# A minibinder against a Rheinheimera DUF306 protein

The target was the DUF306 domain-containing protein from Rheinheimera.

Target sequence: MITSIRRATLLGATFSFAACQPPGLLSGQYIEVNPAGDDKALSLNFEQGSLSGFTGCNRAMGSFNIDKGELVVSQLAGTMMACSEQAMAREQAFTQFLQNKPLLSIEDKVLVLRKDDTEYRFVAQH

Starting binder sequence: QIYKFYKFKFYYLDEDLDEKYKKFFKKMEDYFKKEFKGIEEVDEETMDKFFDEMRKAFVKFRREQQQ

Here is the predicted structure of the unmutated complex.
């Protein structure tokens, strides 16, 4: 059906800065694309090997590295505020996902993180 | 949005957090407690500004560990 569109997207996205370059070159703020329902958009900020952002209820920060196309998060800590049960469950899922070395790619200004059947998409700001 | 704080504390999502990082986050906790002593609620704008300061401090801290 739309094979040419997928190949064009993959060509743009298969050139991942993080996969082909030294650690710490990924930079900038990324905001979740089309969060579900009333969910507040997740966010990630990459700065000189540091990761920070909004994880669904709390804010978190830690170190990151890109190793063979995988995002490797370490030294991760977050705040301990209470939110709705749904937001807390979403946060737990996202933070566990981040710690499972998701595959990272950039597809036409969209940062895509993938692990197993789970995927998160973020658009760059700036 | 309004955030209710009875006890500001970092939760360590990485079980193997380095002692230098634990010390850094403990400093940030102490700084927050001093800055907002006696305050039970913090609005989102204030929390955003404070987190941005902590983020900048964290970036600097990490750079110092690499030297």
């Amino acid at each position: 059906m739309i094979t040419s569109i997928r190949r064009a997207t993959l060509l743009g996205a298969t050139f991942s800065f993080a996969a082909c370059q030294p650690p710490g070159l990924l930079s900038g703020q990324y905001i979740e694309v089309n969060p579900a329902g009333d969910d507040k958009a997740l966010s990630l900020n990459f700065e000189q090997g540091s990761l920070s952002g909004f994880t669904g209820c709390n804010r978190a920060m830690g170190s990151f590295n890109i190793d063979k196309g995988e995002l490797v998060v370490s030294q991760l800590a977050g705040t301990m505020m209470a939110c709705s049960e749904q937001a807390m469950a979403r946060e737990q899922a996202f933070t566990q996902f981040l710690q499972n070395k998701p595959l990272l790619s950039i597809e036409d200004k969209v940062l895509v993180l993938r692990k197993d059947d789970t995927e998160y998409r973020f658009v760059a700001q700036h | 949005q309004i955030y209710k704080f009875y006890k500001f504390k970092f939760y360590y999502l990485d079980e193997d957090l380095d002692e230098k990082y634990k010390k850094f986050f403990k400093k940030m906790e102490d700084y927050f407690k001093k800055e907002f002593k006696g305050i039970e609620e913090v609005d989102e704008e204030t929390m955003d500004k404070f987190f941005d300061e902590m983020r900048k401090a964290f970036v600097k801290f990490r750079r110092e560990q690499q030297q």

All structures and outcomes here were computed from models of the interface, not measured.

## The binder's loop and the adjoining helices

The first design combined F10→A, L17→K, D48→S and F58→Y. On the target, F10 had touched A77 and G78, L17 had met Q75, D48 had paired with R59, and F58 had covered S50, M61 and G62. Predicted binding went down. S48 and Y58 hydrogen-bonded to target R59 and S63, respectively, but the pose shifted and the binder's loop lost backbone bonds to target L76, G78 and M80, a likely cost. The starting binder remained the working design.

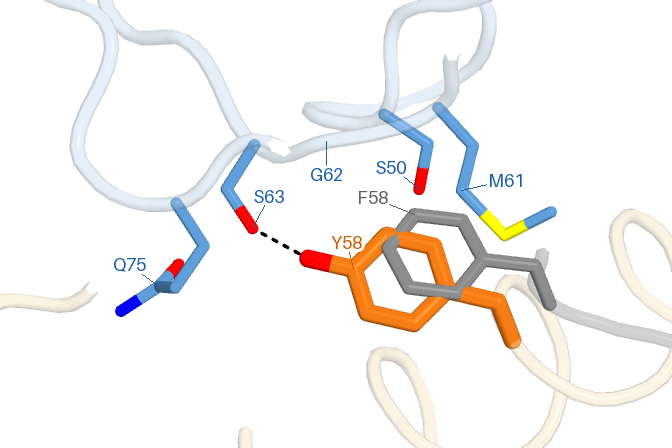
F58→Y near target S50, M61, G62 and S63, with the old side chain gray, the new one orange and target residues blue. Only one of the repeated predictions is pictured each time, with dashes for its possible hydrogen bonds; a bond that most other predictions lack is treated as absent in the text.

The next design carried F5→R, F10→V, Y12→Q and D48→H. F5 had lacked a steady partner, F10 and Y12 had shared target A77, and D48 had formed the salt bridge to target R59. The substitutions greatly reduced predicted affinity. V10 still reached A77, but Q12 only grazed the target, and H48 met R59 without a salt bridge. Lost charge pairing and thinner loop packing may both have contributed.

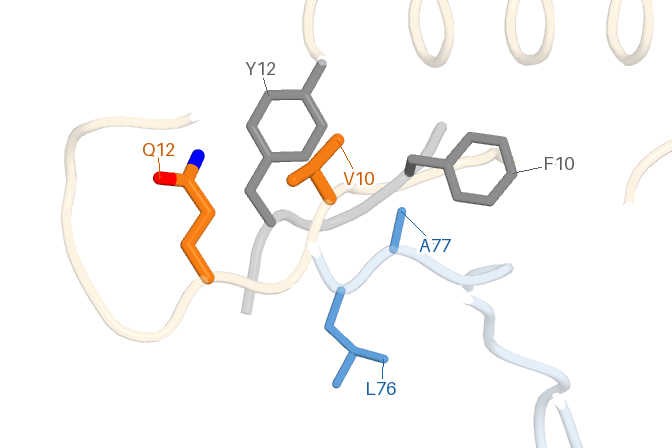
F10→V and Y12→Q near target L76 and A77, with the old binder laid onto the new pose.

K9→I, D14→F, F51→R and V59→Y came together. K9 had bonded to target M80 and D14 to target Q75 and L76, while F51 had rested on target S52, R59 and M61, and V59 on target E47 and Q48. Following these changes, modelled binding was severely impaired. The binder could not be placed reliably, so contacts offered no explanation.

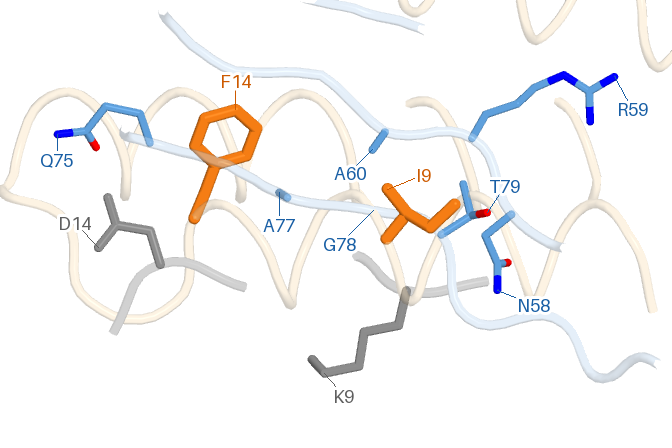
D14→F and K9→I, laid onto the earlier pose, near target R59, Q75, A77 and T79.

D18→S altered a loop residue whose backbone bonded to target Q75. With it in place, predicted binding was about the same as for the working design, and it was not kept. Serine made the same bond, which presumably did not need the acidic side chain.

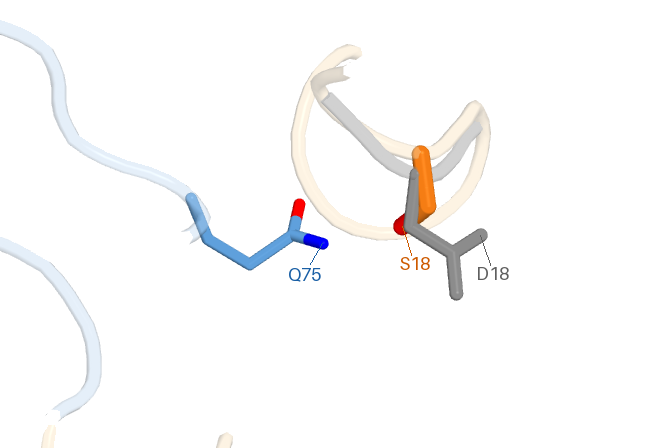
D18→S beside target Q75.

D18→S returned with Y3→L, L13→H and E44→K. Y3 had touched target M81, L13 had lain against target L76 and T95, and E44 had paired with target K40. Applied to this binder, the set was predicted to be neutral and was not adopted. L3 and H13 preserved the old contacts, and H13 added target A77. The K40 salt bridge vanished, suggesting that it was dispensable.

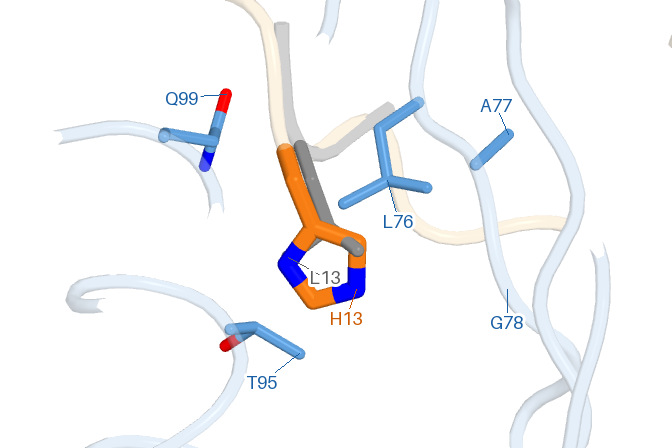
L13→H among target L76, A77, T95 and Q99.

## Around target S52 and L76

F51→Y added a hydroxyl to the second-helix ring lying on target S52, R59 and M61. Predicted binding stayed put, and phenylalanine was retained. Tyrosine kept R59 but traded S52 and M61 for target T79, apparently an even exchange.

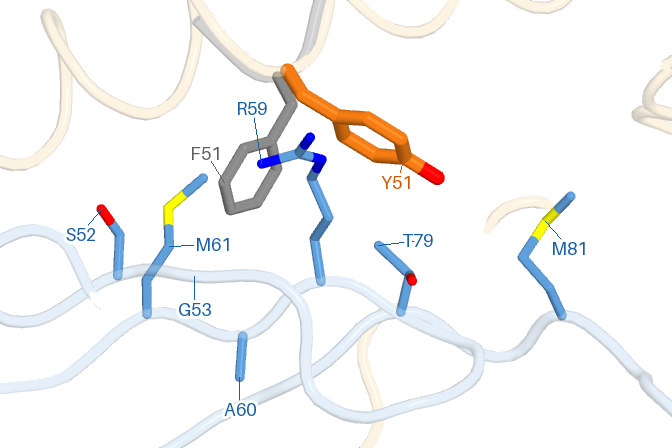
F51→Y near target S52, R59, M61 and T79.

L13→V shortened the loop side chain touching target L76 and T95. The substitution was neutral for predicted affinity and was set aside. Valine leaned on target L76 and Q99 and, like histidine, kept the backbone bond to L76. The main chain probably mattered more here than the side chain.

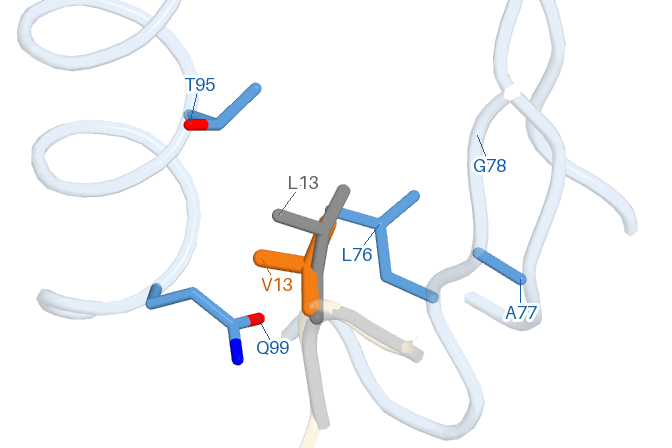
L13→V near target L76, T95 and Q99.

Another design joined Y11→F, R55→M, V59→I and R63→K. Y11 had contacted target G78 and M80, R55 had formed a salt bridge with target E47, V59 had touched target E47 and Q48, and R63 had brushed Q48. Following these changes, the complex showed impaired binding in the prediction. F11 and I59 kept their partners, K63 bonded to Q48, and M55 lay along target S50 to S52. That packing may not have repaid the loss of the salt bridge and of binder Y21's bond to target S63.

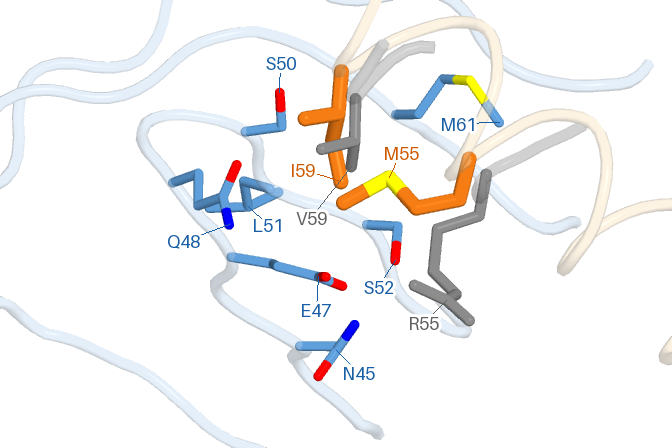
R55→M and V59→I near target E47, Q48, S50 and S52.

## The surface around target M61

L17→P, Y21→I, F25→W and V59→L centred on the binder's first helix. L17 and Y21 had touched target Q75, with Y21 also bonding to target S63. F25 had spanned target M61 and A77, and V59 target E47 and Q48. With these in place, predicted binding was far weaker than for the working design. W25 kept both partners, but I21 could not bond to S63, L59 lost Q48, and P17 scarcely reached Q75. Binder D14 also lost its backbone bond to target L76, perhaps because proline constrained the loop.

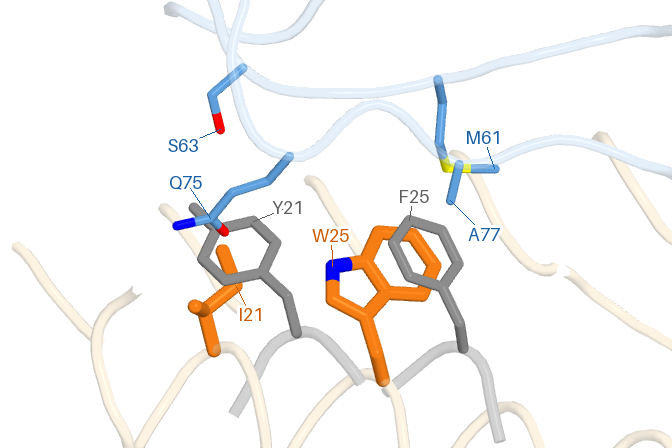
F25→W and Y21→I near target M61, S63, Q75 and A77.

F25→L alone removed the ring spanning target M61 and A77. Applied to this binder, it was predicted to be highly detrimental. Leucine reached only A77, and the binder's loop lost backbone bonds to target L76 and M80. The ring probably both covered M61 and helped seat the loop.

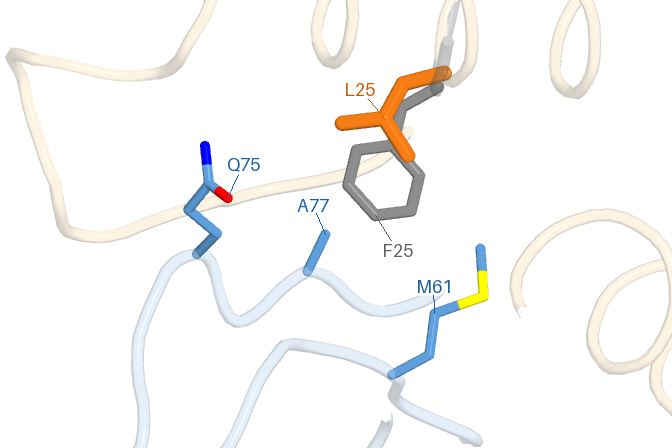
F25→L near target M61, Q75 and A77.

F51→W enlarged the ring on target S52, R59 and M61. Predicted binding went up, and this became the working design. Tryptophan left S52 but lay across target R59, A60 and M61. Its broad indole seemed to suit this strand, holding the M61 contact that tyrosine had given up.

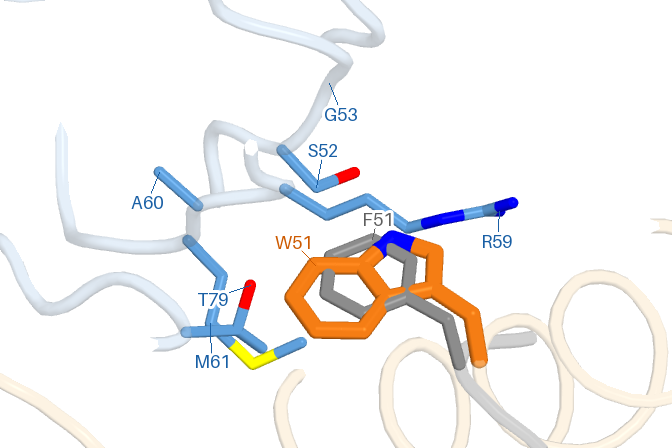
F51→W near target S52, R59, A60 and M61.

## The second helix and the target's strands

K7→T, Y11→V, R55→Y and V59→I were made on the W51 background. K7 had had no regular partner, Y11 had contacted target G78 and M80, R55 had paired with target E47, and V59 had touched target E47 and Q48. The substitutions enhanced predicted affinity, and all entered the working design. Y55 hydrogen-bonded to target N45 and the S50 backbone while lying against target L51, S52 and M61, and binder W51 gained a bond to S52. T7, V11 and I59 added no partners, so tyrosine's mix of packing and polar bonding was the likeliest cause, though it was never tested alone.

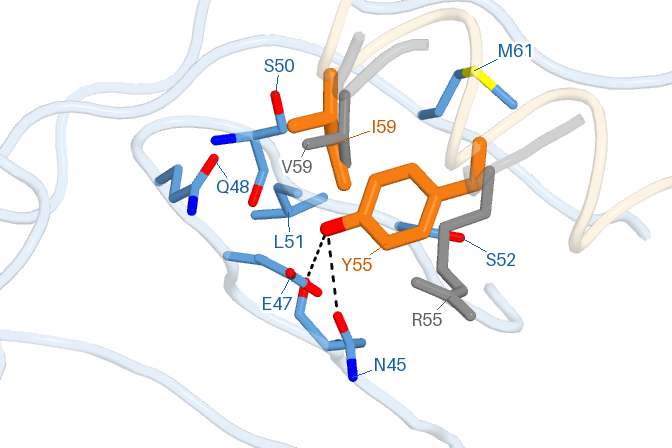
R55→Y and V59→I near target N45, E47, S50, S52 and M61.

F8→K, D18→S, Y21→F and Y55→Q followed. F8 had touched target T79, D18 and Y21 had bonded to target Q75 and S63, respectively, and Y55 had reached from target N45 to M61. After these changes, computed binding was sharply impaired. S18 kept its bond, but K8 disengaged, F21 lacked the hydroxyl for S63, and Q55 touched only target S52. Dismantling the Y55 network plausibly explained part of the drop.

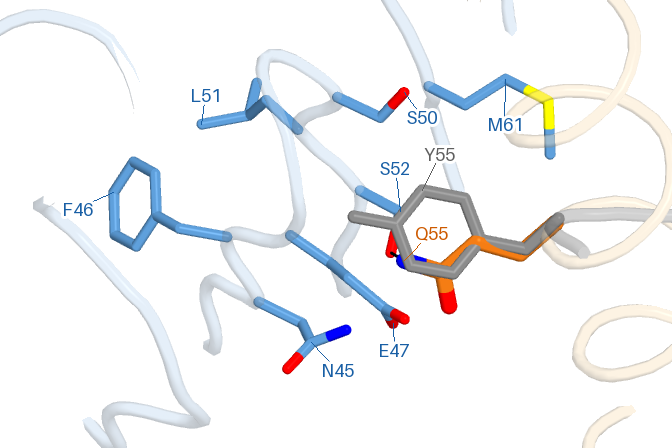
Y55→Q near target N45, S50, S52 and M61.

The next design held F8→L, E44→K, Y55→H and F58→Y. F8 had met target T79, E44 had skimmed target R59, Y55 had bonded to target N45 and S50, and F58 had covered target S50, M61 and G62. With these in place, predicted binding was weaker than for the working design. L8 kept T79, and H55 bonded to target S50 and S52 but not N45. Y58 bonded to target S63 while binder Y21 lost that bond. Repulsion between binder K44 and target R59 may have added to the cost, although K44 had been tolerated earlier, when it made no steady contact.

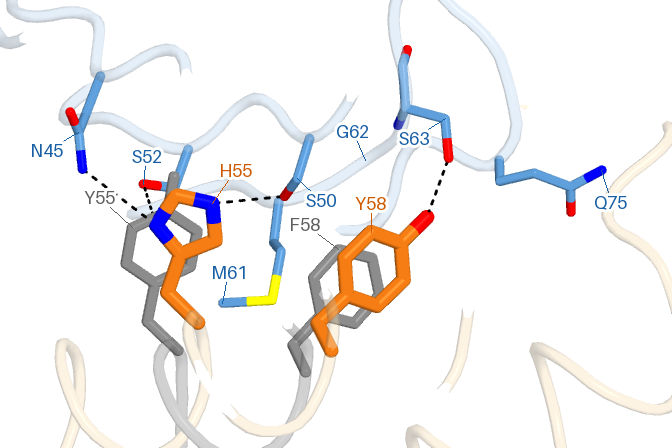
Y55→H and F58→Y near target N45, S50, S52 and S63.

Q1→R, M47→D, D48→Y and R62→K were then combined. Q1 had made no lasting contact, M47 had grazed target R59, D48 had paired with it, and R62 had bonded to target Q48, G49, S50 and S63. The set was predicted to be strongly detrimental. D47 took over the salt bridge as Y48 lost contact, K62 missed Q48, and binder W51 lost its bond to target S52. Moving the acid and giving up arginine's branched bonding group may each have hurt.

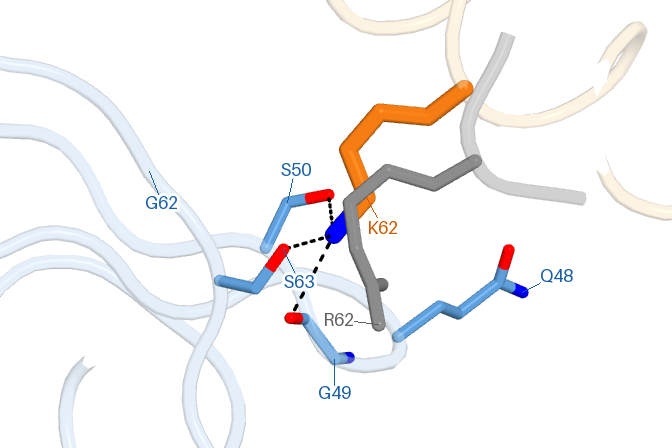
R62→K near target Q48, G49, S50 and S63.

V11→A, L13→P, E44→A and F58→M involved both loop and helix. V11 and L13 had made backbone bonds to target G78 and L76, E44 had skimmed target R59, and F58 had rested on target S50, M61 and G62. Predicted binding went down steeply. No dependable pose emerged to show why, though proline lacks a backbone NH and could have disrupted the loop's pairing.

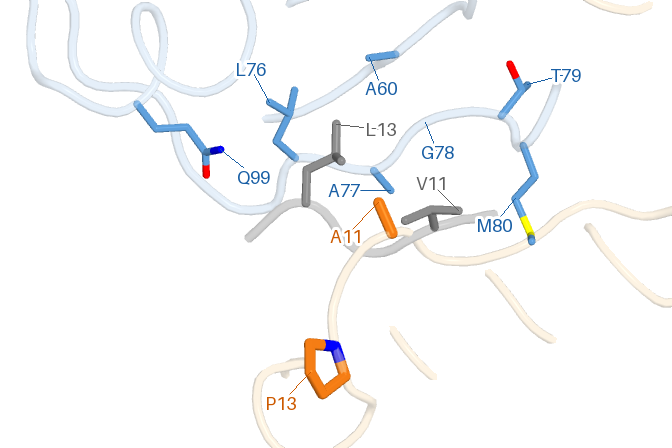
V11→A and L13→P, laid onto the earlier pose, near target L76, G78 and M80.

## The interface as a whole

The best design carried K7→T, Y11→V, F51→W, R55→Y and V59→I. It was predicted to bind better than the starting binder, with a confidently modelled interface.

Final sequence: QIYKFYTFKFVYLDEDLDEKYKKFFKKMEDYFKKEFKGIEEVDEETMDKFWDEMYKAFIKFRREQQQ

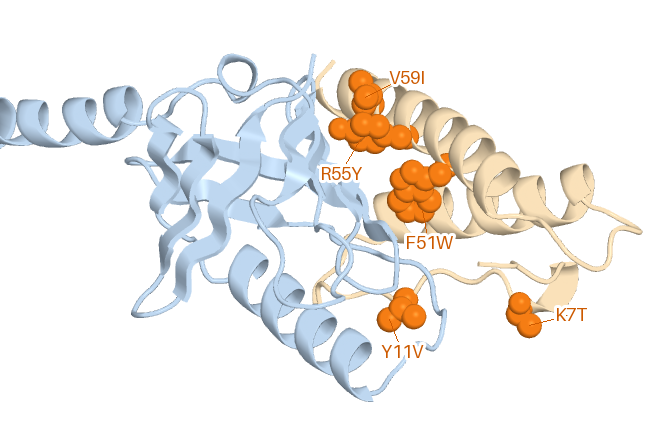
The final complex, with the target pale blue, the binder pale orange and side chains that differ from the start as orange spheres.

The predictions favored a binder loop whose backbone paired with target L76 and G78. Binder positions 11 and 13 accepted more than one side chain, while designs that shrank F10 or put proline in the loop fared poorly, always alongside other changes.

They also favored aromatic side chains around target M61. Single changes supported phenylalanine over leucine at binder position 25 and tryptophan at 51, while support for Y55 and F58 came from combined changes. Similar indirect evidence favored keeping the binder's polar contacts: Y21's hydroxyl at target S63, acidic D48 at target R59, and R62 along target Q48 to S50. The changes to avoid were those that stripped the aromatic cover, unseated the loop or brought a positive charge close to target R59.